# Fitting an antibody to a TerB family protein

The binder, an antibody Fv, covers a mostly helical surface of a TerB family tellurite resistance protein from Alistipes indistinctus. There, a hydrophobic patch and an adjoining loop lie beside a stretch rich in lysine and arginine.

Target sequence: MLKLFTKSTRNQNSEVDQFYSQFSEEQKAAIICNLFVMMAADGNLHGNEKNLLNSICDSFSMPLEDIAVTKLARKGAEYASTILNDMELSQKEWYIMLLYSMIYADGHADEEEIDLLIHLAEQIGVSQEQCAKIIEKSISIMNQFIK

Starting design: VH: DVQLQESGPSLVKPSQTLSLTCSVTGDSVTRNAWSWIRKFPGNRLEYMGYVDDEGDTFYNPSLKSRISITRDTSKNQYYLDLNSVTTEDTATYYCANDPGSYWGQGTLVTVSA VL: DIVLTQSPATLSVTPGNSVSLSCRASQSIYAYLHWYQQKSHESPRLLIKYAFDLESGIPSRFRGRGRGTRFRLSINSVETEDFGMYFCQQVASDLQTFGGGTKLEIK

Predicted structure:
Amino acid sequence: MLKLFTKSTRNQNSEVDQFYSQFSEEQKAAIICNLFVMMAADGNLHGNEKNLLNSICDSFSMPLEDIAVTKLARKGAEYASTILNDMELSQKEWYIMLLYSMIYADGHADEEEIDLLIHLAEQIGVSQEQCAKIIEKSISIMNQFIK
Amino acid sequence: DVQLQESGPSLVKPSQTLSLTCSVTGDSVTRNAWSWIRKFPGNRLEYMGYVDDEGDTFYNPSLKSRISITRDTSKNQYYLDLNSVTTEDTATYYCANDPGSYWGQGTLVTVSA
Amino acid sequence: DIVLTQSPATLSVTPGNSVSLSCRASQSIYAYLHWYQQKSHESPRLLIKYAFDLESGIPSRFRGRGRGTRFRLSINSVETEDFGMYFCQQVASDLQTFGGGTKLEIK
Repeated sequence: MLKLFTKSTRNQNSEVDQFYSQFSEEQKAAIICNLFVMMAADGNLHGNEKNLLNSICDSFSMPLEDIAVTKLARKGAEYASTILNDMELSQKEWYIMLLYSMIYADGHADEEEIDLLIHLAEQIGVSQEQCAKIIEKSISIMNQFIK
Repeated sequence: DVQLQESGPSLVKPSQTLSLTCSVTGDSVTRNAWSWIRKFPGNRLEYMGYVDDEGDTFYNPSLKSRISITRDTSKNQYYLDLNSVTTEDTATYYCANDPGSYWGQGTLVTVSA
Repeated sequence: DIVLTQSPATLSVTPGNSVSLSCRASQSIYAYLHWYQQKSHESPRLLIKYAFDLESGIPSRFRGRGRGTRFRLSINSVETEDFGMYFCQQVASDLQTFGGGTKLEIK
């Protein structure tokens, strides 16, 4: 899961680095802000959730304490989503997969977490039906990494 | 490595303007949001406001007609001006970064005739 | 304004015992809550940021928990240097607010 979203200790290729460089600084901050909101919605805080957040922060070279992130935190997740609405479709799909991976980090997703995910997806122009298809794609990809 | 230090008068007369300086080393005032917080007698903390990385400000609504927060990027300092003070403004004043990892040592300002 | 209510106001403890301090927000602040310790004549010292993230240099006996409106700071095996005031701060809005504090004192 983490390898799909982050640079590992063995960075896989320059294509991953180029993909991350295509986000604007405001988009990176908004992604981190809403990833933190999703993590905070979970009923249990697990090390896997924190590791995912830290890995994204590292990949963006933007810590949670960055001024861009803290400014958005004060405006809330709905405002942060207005910044993300301009992303390309592939970036939106990646973002939704990332939010779902935060939910799935403990192997269990509750209804409140799924409702929040659907809400955040709709704020960036991704319908509940499209969101469900993206989640199904995420599960398929994760099953390919079964060892 | 980041350090903040408040400076300014320790005694101010009622109706005057309280003016404080925060000197920042180890970071730039253009790279963060910088806050003023005060602690009243009796251990009550009040957030006064901030100046952000772009120079935009936020002021606590309870102070908005009296407060001004400014910065000087060439000196790497930011400032608090609180107008028309009363004895109720007697407090220890702190400067701090956002998210509060670094605080100044605090300066007690007494408002007294 | 987001109101933070800390309880108890005073907590007496024998060194070696564990304690838990409460902070309640008047509305959800997700996990945008910091915990500070302040001893007499000192500046506030950040202990926990974002509800659960231990600040560098803070002993692991300190732990933060909670989300939404209910938060706790735990101190396992309280040491003599731990006595003092503890404040929570919400950072979920431009108008940041603090709790009224909990005094941790020796029993």

All structures and binding effects here are computed predictions, not measurements. Binder residues are marked VH or VL, and all others belong to the target. Numbering is sequential along each chain.

## VL Y32F

VL Tyr32, in CDR-L1, rests against Phe36 and Ala73. Is this swap affinity-enhancing, affinity-reducing or neutral?

Result: Predicted to be affinity-reducing, so the start remains the working design. Phenylalanine keeps both contacts and adds Val37. The missing hydroxyl may matter, but the contacts do not show why.

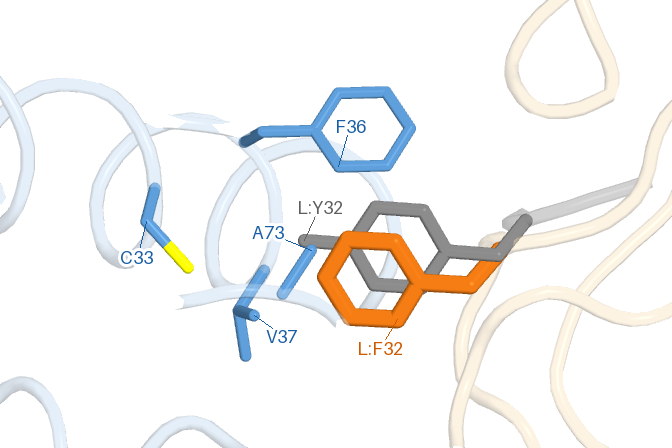
VL Y32F, with the old side chain gray, the new one orange, and target residues Cys33, Phe36, Val37 and Ala73 blue. In every panel, a dashed line is a polar contact in that particular model; the text counts only contacts that most of the models share.

## VH D53S and VL F52L

VH Asp53 (CDR-H2) touches Ile67 and forms a salt bridge with Lys71. VL Phe52 (CDR-L2) lies against Met39 and Leu45. Is this a worse binder than the working design?

Result: Yes, it is predicted to bind far worse and is dropped. It cannot be placed reliably on the target, though losing a charge pair is a plausible cause.

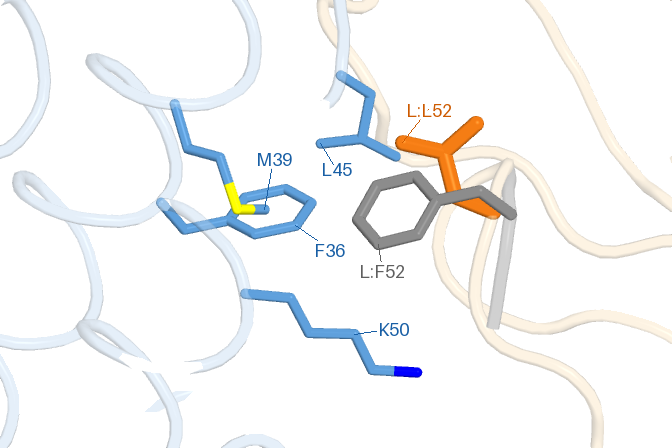
VL F52L, overlaid on the earlier pose, with Phe36, Met39, Leu45 and Lys50.

## VH D98F with VL Y50W, F52I and D53E

VH Asp98 (CDR-H3) pairs with Arg74. In CDR-L2, VL Tyr50 contacts Phe36, Leu64 and Glu65, VL Phe52 contacts Met39 and Leu45, and VL Asp53 pairs with Lys50 near Glu65. How does this design fare?

Result: It fares far worse in prediction and is discarded. Its placement is uncertain; a lost salt bridge or crowding by larger rings could contribute.

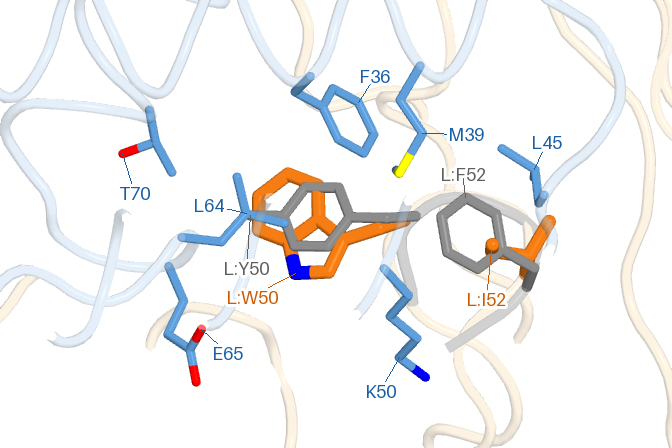
VL Y50W and F52I with target residues including Phe36, Leu45, Leu64 and Glu65.

## VH Y50D and VL A92Q

VH Tyr50 (CDR-H2) grazes Arg74, and VL Ala92 (CDR-L3) grazes Ala73 and Arg74. Do these swaps raise affinity, lower it or neither?

Result: The computed effect is neutral, and neither is kept. VL Gln92 hydrogen-bonds to the Ala73 backbone. Arg74 gains salt bridges to VH Asp50 and VL Asp94 but loses one to VH Asp98, so the effects may cancel.

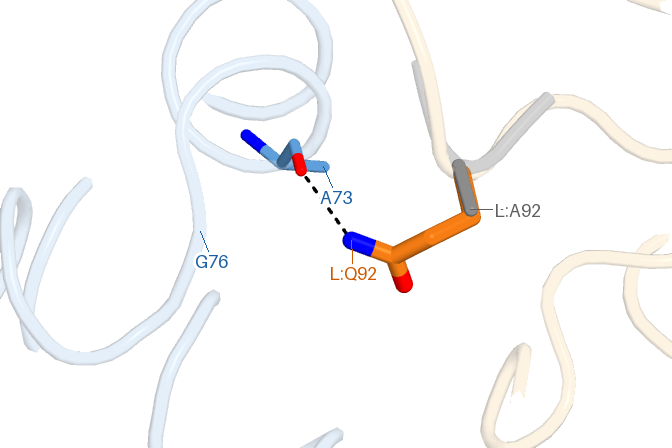
VL A92Q beside Ala73 and Gly76.

## VL F52I, A92N, S93G and Q96L

VL Phe52 contacts Met39 and Leu45. In CDR-L3, VL Ala92, Ser93 and Gln96 brush Arg74, the alanine also brushing Ala73. Does binding suffer?

Result: Yes, modelled binding is worse, and the swaps are dropped. VL Ile52 spreads along the target's loop, VL Asn92 and Gly93 hydrogen-bond to the target backbone, and VL Leu96 meets Arg74. However, the binder shifts, losing some Phe36 packing and the Lys50 salt bridge, which may outweigh those gains.

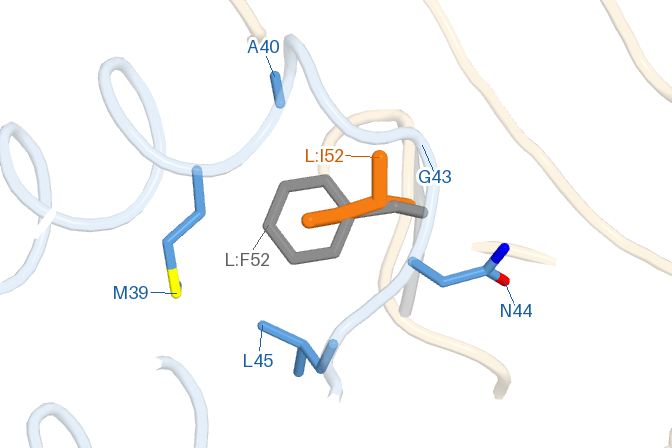
VL F52I near Met39, Ala40 and Leu45, with the old binder overlaid on the new pose.

## VH P99N

VH Pro99, in CDR-H3, only skims Glu65. How does asparagine fare here?

Result: It is predicted to fare better and joins the working design. Asparagine also just skims Glu65, while VL Tyr30 gains contact with Ala40. Removing proline may let the loop settle more comfortably.

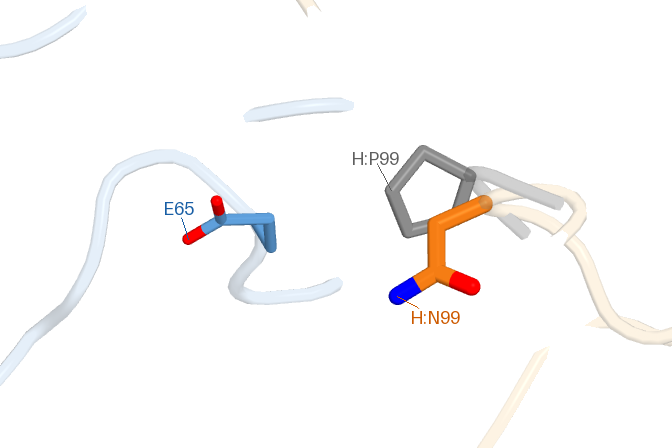
VH P99N beside Glu65.

## VL Y30R, F52I and V91Y

VL Tyr30 (CDR-L1) covers Val37 and Ala40, VL Phe52 meets Met39, Leu45 and Lys50, and VL Val91 (CDR-L3) grazes Arg74. How would you classify the effect on affinity?

Result: Strongly affinity-reducing in prediction, so nothing is kept. No dependable binding arrangement emerges. Arginine may suit the nonpolar patch poorly, or the new tyrosine may lack room.

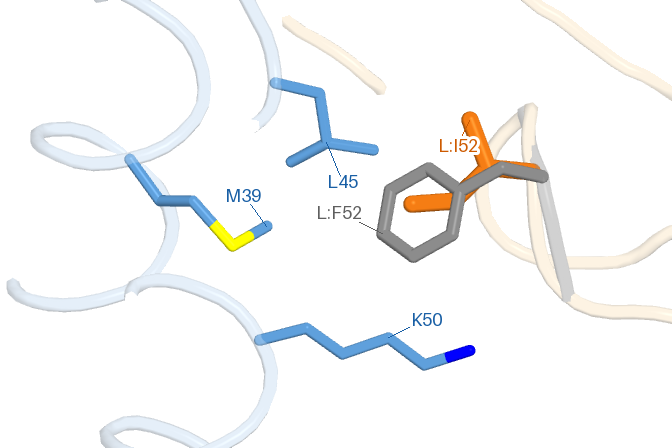
VL F52I, overlaid on the earlier pose, with Met39, Leu45 and Lys50.

## VL K49R

VL Lys49, a framework residue, lies against Glu65 and forms a salt bridge with it. Does arginine make a worse binder?

Result: No, it is expected to bind about the same, and lysine stays. The salt bridge survives, suggesting that either positive side chain serves.

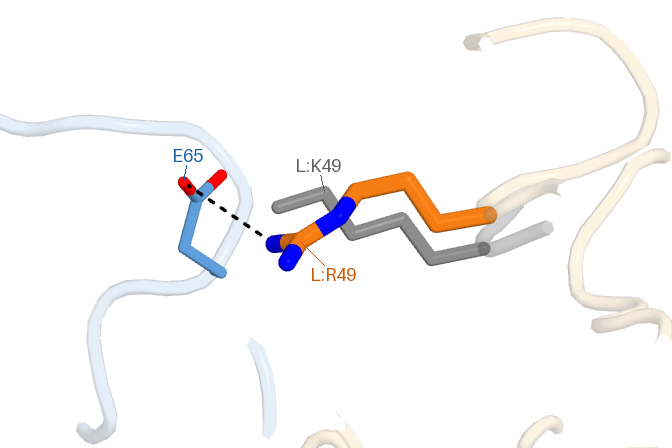
VL K49R beside Glu65.

## VH R31K with VL Y32W and F52I

VH Arg31 (CDR-H1) brushes Ile67. VL Tyr32 contacts Phe36 and Ala73, and VL Phe52 contacts Met39, Leu45 and Lys50. How does this combination fare?

Result: It fares better in prediction, and all three swaps carry forward. VL Trp32 adds Leu64, VL Ile52 sits against Leu45 and His46, and VH Lys31 makes no lasting contact. VL Asp94 gains a salt bridge to Lys75. The larger ring may fill the hydrophobic patch better, though its contribution is not isolated.

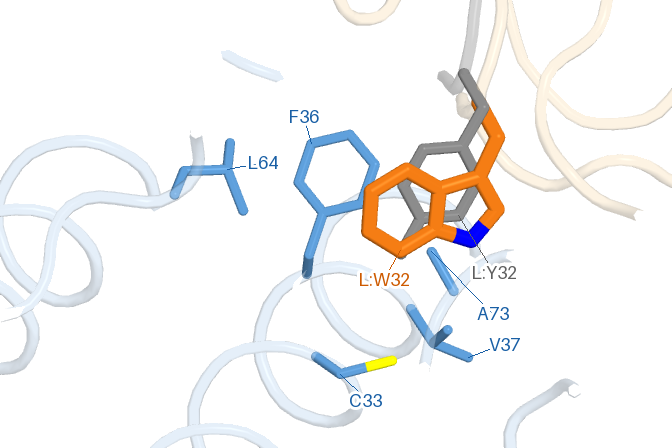
VL Y32W among Cys33, Phe36, Val37, Leu64 and Ala73.

## VL I52F, V91Q, S93T and D94S

VL Ile52 touches Leu45 and His46, while VL Val91 and Ser93 skim Arg74. VL Asp94 (CDR-L3) pairs with Arg74 and Lys75 and shares a backbone hydrogen bond with Arg74. Does affinity rise, fall or hold?

Result: Predicted affinity falls, and the working design stands. VL Phe52 reaches Phe36, Met39 and Leu45, but the three new CDR-L3 residues merely graze Arg74. The lost salt bridges are a likely cost.

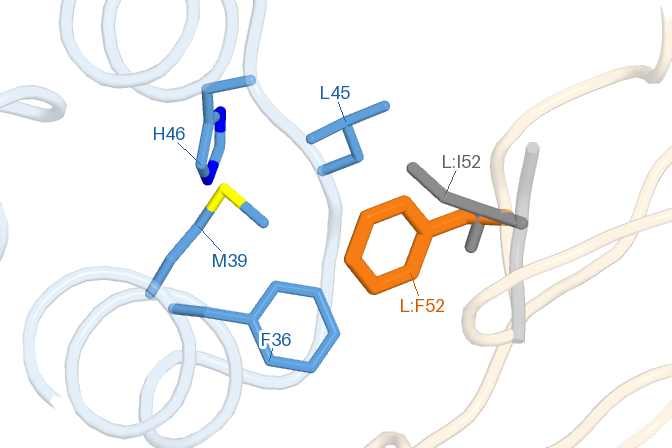
VL I52F with Phe36, Met39, Leu45 and His46.

## VH N99Y and VL D94Y

VH Asn99 skims Glu65, and VL Asp94 pairs with Arg74 and Lys75. Is the binder worse with two tyrosines?

Result: Yes, computed binding is far worse, and both are rejected. The rings lie against those same partners, but the salt bridges vanish, and VH Asp98 loses contact with Ile67 and Thr70. Added packing apparently cannot compensate.

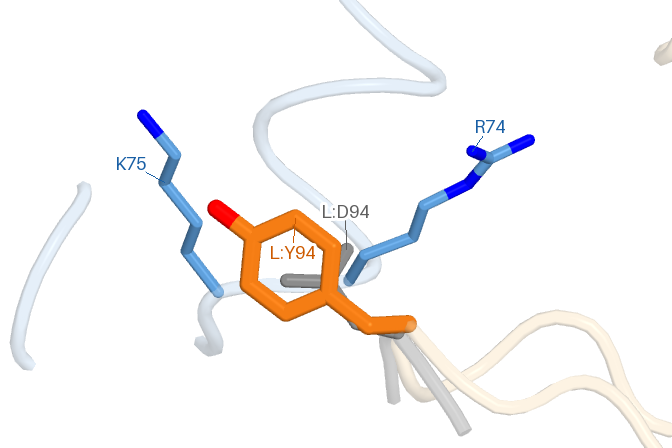
VL D94Y beside Arg74 and Lys75.

## VH T30R

VH Thr30, in CDR-H1, makes no consistent target contact. How does arginine compare?

Result: It is predicted to fare about equally and is not adopted here. Arginine finds no stable partner either, which probably explains the indifference.

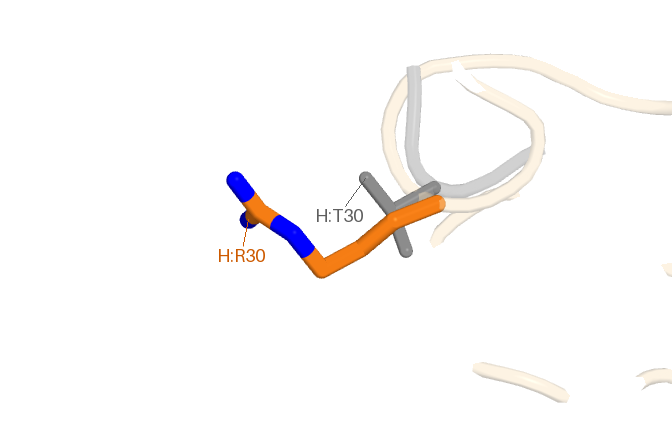
VH T30R, with no target residue near enough to draw.

## VL V91I and A92N

VL Val91 lightly touches Arg74, and VL Ala92 brushes Ala73 and Arg74. Is this pair affinity-enhancing, affinity-reducing or neutral?

Result: Predicted to be affinity-enhancing, so both are kept. VL Ile91 grazes Ala73 and Arg74, and VL Asn92 hydrogen-bonds to the Ala73 backbone. That bond may help, but glutamine also makes it in a neutral design, so context seems to matter.

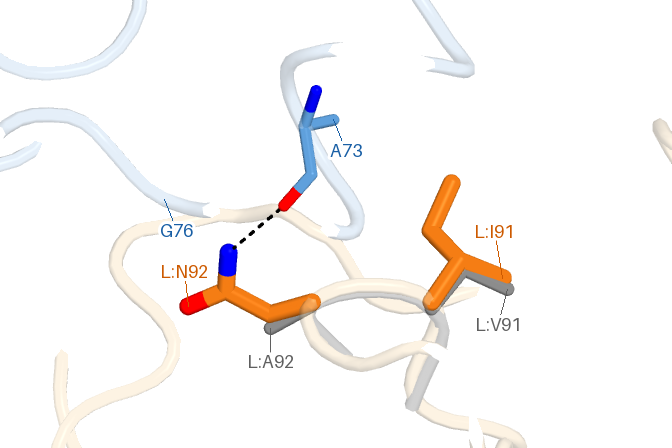
VL V91I and A92N with Ala73 and Gly76.

## VL A31Y and I52L

VL Ala31 (CDR-L1) sits against Phe36, and VL Ile52 against Leu45 and His46. Do these swaps weaken binding?

Result: Yes, predicted binding is far weaker, and neither stays. VL Tyr31 reaches Phe36, Met39 and Ala40, but VL Leu52 scarcely meets Leu45, and framework VL Arg67 loses its hydrogen bond to the Ala41 backbone. Tyrosine may crowd its neighbours, or leucine may fit poorly.

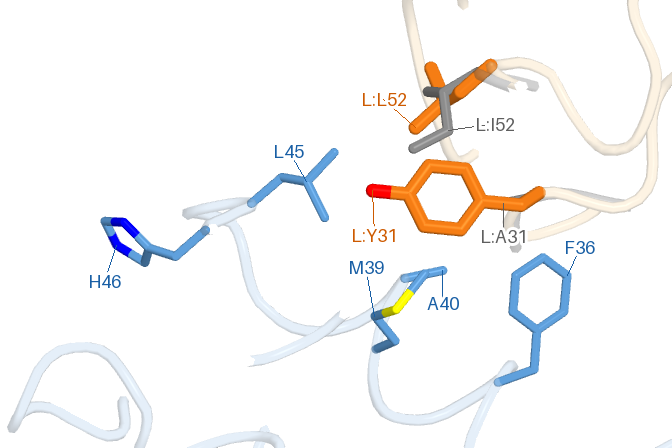
VL A31Y and I52L with Phe36, Met39, Ala40, Leu45 and His46.

## VH T30R and W34I with VL I52V and Q96L

VH Thr30 and Trp34 (CDR-H1) have no regular target partners. VL Ile52 contacts Leu45 and His46, and VL Gln96 grazes Arg74. How does this design fare?

Result: It fares better in prediction and becomes the working design. VL Val52 keeps both contacts, VL Leu96 rests against Arg74, and neither new VH residue engages the target. Leucine's packing may help, though it also appears in an earlier losing design, and no single swap can take credit.

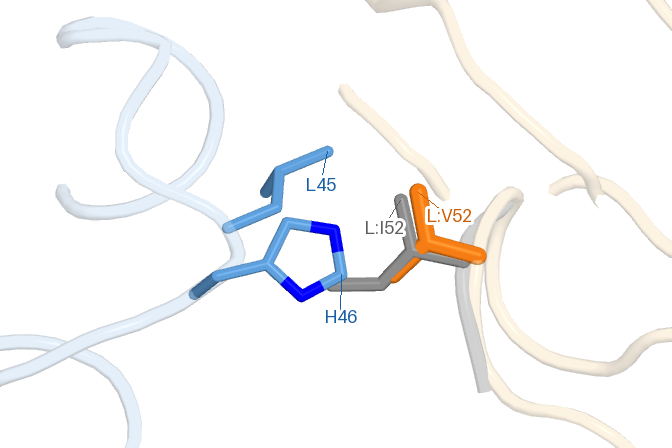
VL I52V beside Leu45 and His46.

## What does this target want from a binder?

The best design carries VH T30R, R31K, W34I and P99N with VL Y32W, F52V, V91I, A92N and Q96L. It is predicted to bind far better than the start.

Final design: VH: DVQLQESGPSLVKPSQTLSLTCSVTGDSVRKNAISWIRKFPGNRLEYMGYVDDEGDTFYNPSLKSRISITRDTSKNQYYLDLNSVTTEDTATYYCANDNGSYWGQGTLVTVSA VL: DIVLTQSPATLSVTPGNSVSLSCRASQSIYAWLHWYQQKSHESPRLLIKYAVDLESGIPSRFRGRGRGTRFRLSINSVETEDFGMYFCQQINSDLLTFGGGTKLEIK

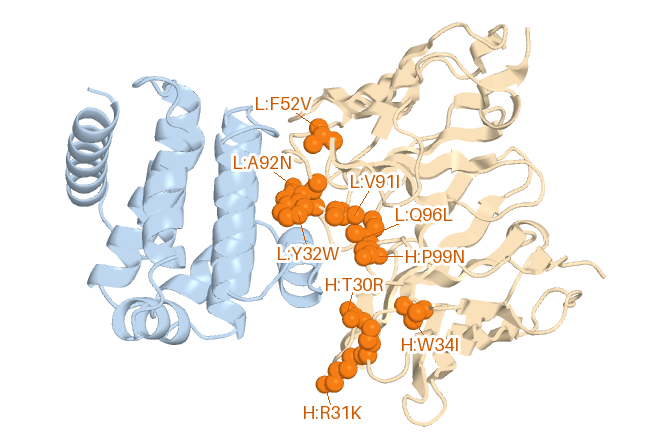
The final complex, with the target pale blue, the binder pale orange, and side chains changed from the start as orange spheres.

The predictions favor aromatic cover over the Phe36 and Leu64 patch, supplied by VL Trp32 and VL Tyr50, with VL Tyr30 on Val37 and a small VL Ala31 alongside. Valine or isoleucine at VL position 52 suits Leu45 and His46, depending on the accompanying swaps.

Around that patch, they favor matched charges: VH Asp52, Asp53 and Glu54 at the target's Lys71, VL Asp94 at Lys75, VL Asp53 at Lys50, and lysine or arginine at VL position 49 facing Glu65. VL Asn92 and VL Arg67 add hydrogen bonds to the target backbone. Asparagine at VH position 99 is the only improvement shown by a lone swap.

The predictions disfavor phenylalanine at VL position 32. Combined swaps also argue, less directly, against removing interface aspartates, placing leucine at VL position 52, or introducing tyrosine at VL positions 31 and 91. Extra contacts alone do not ensure better predicted binding.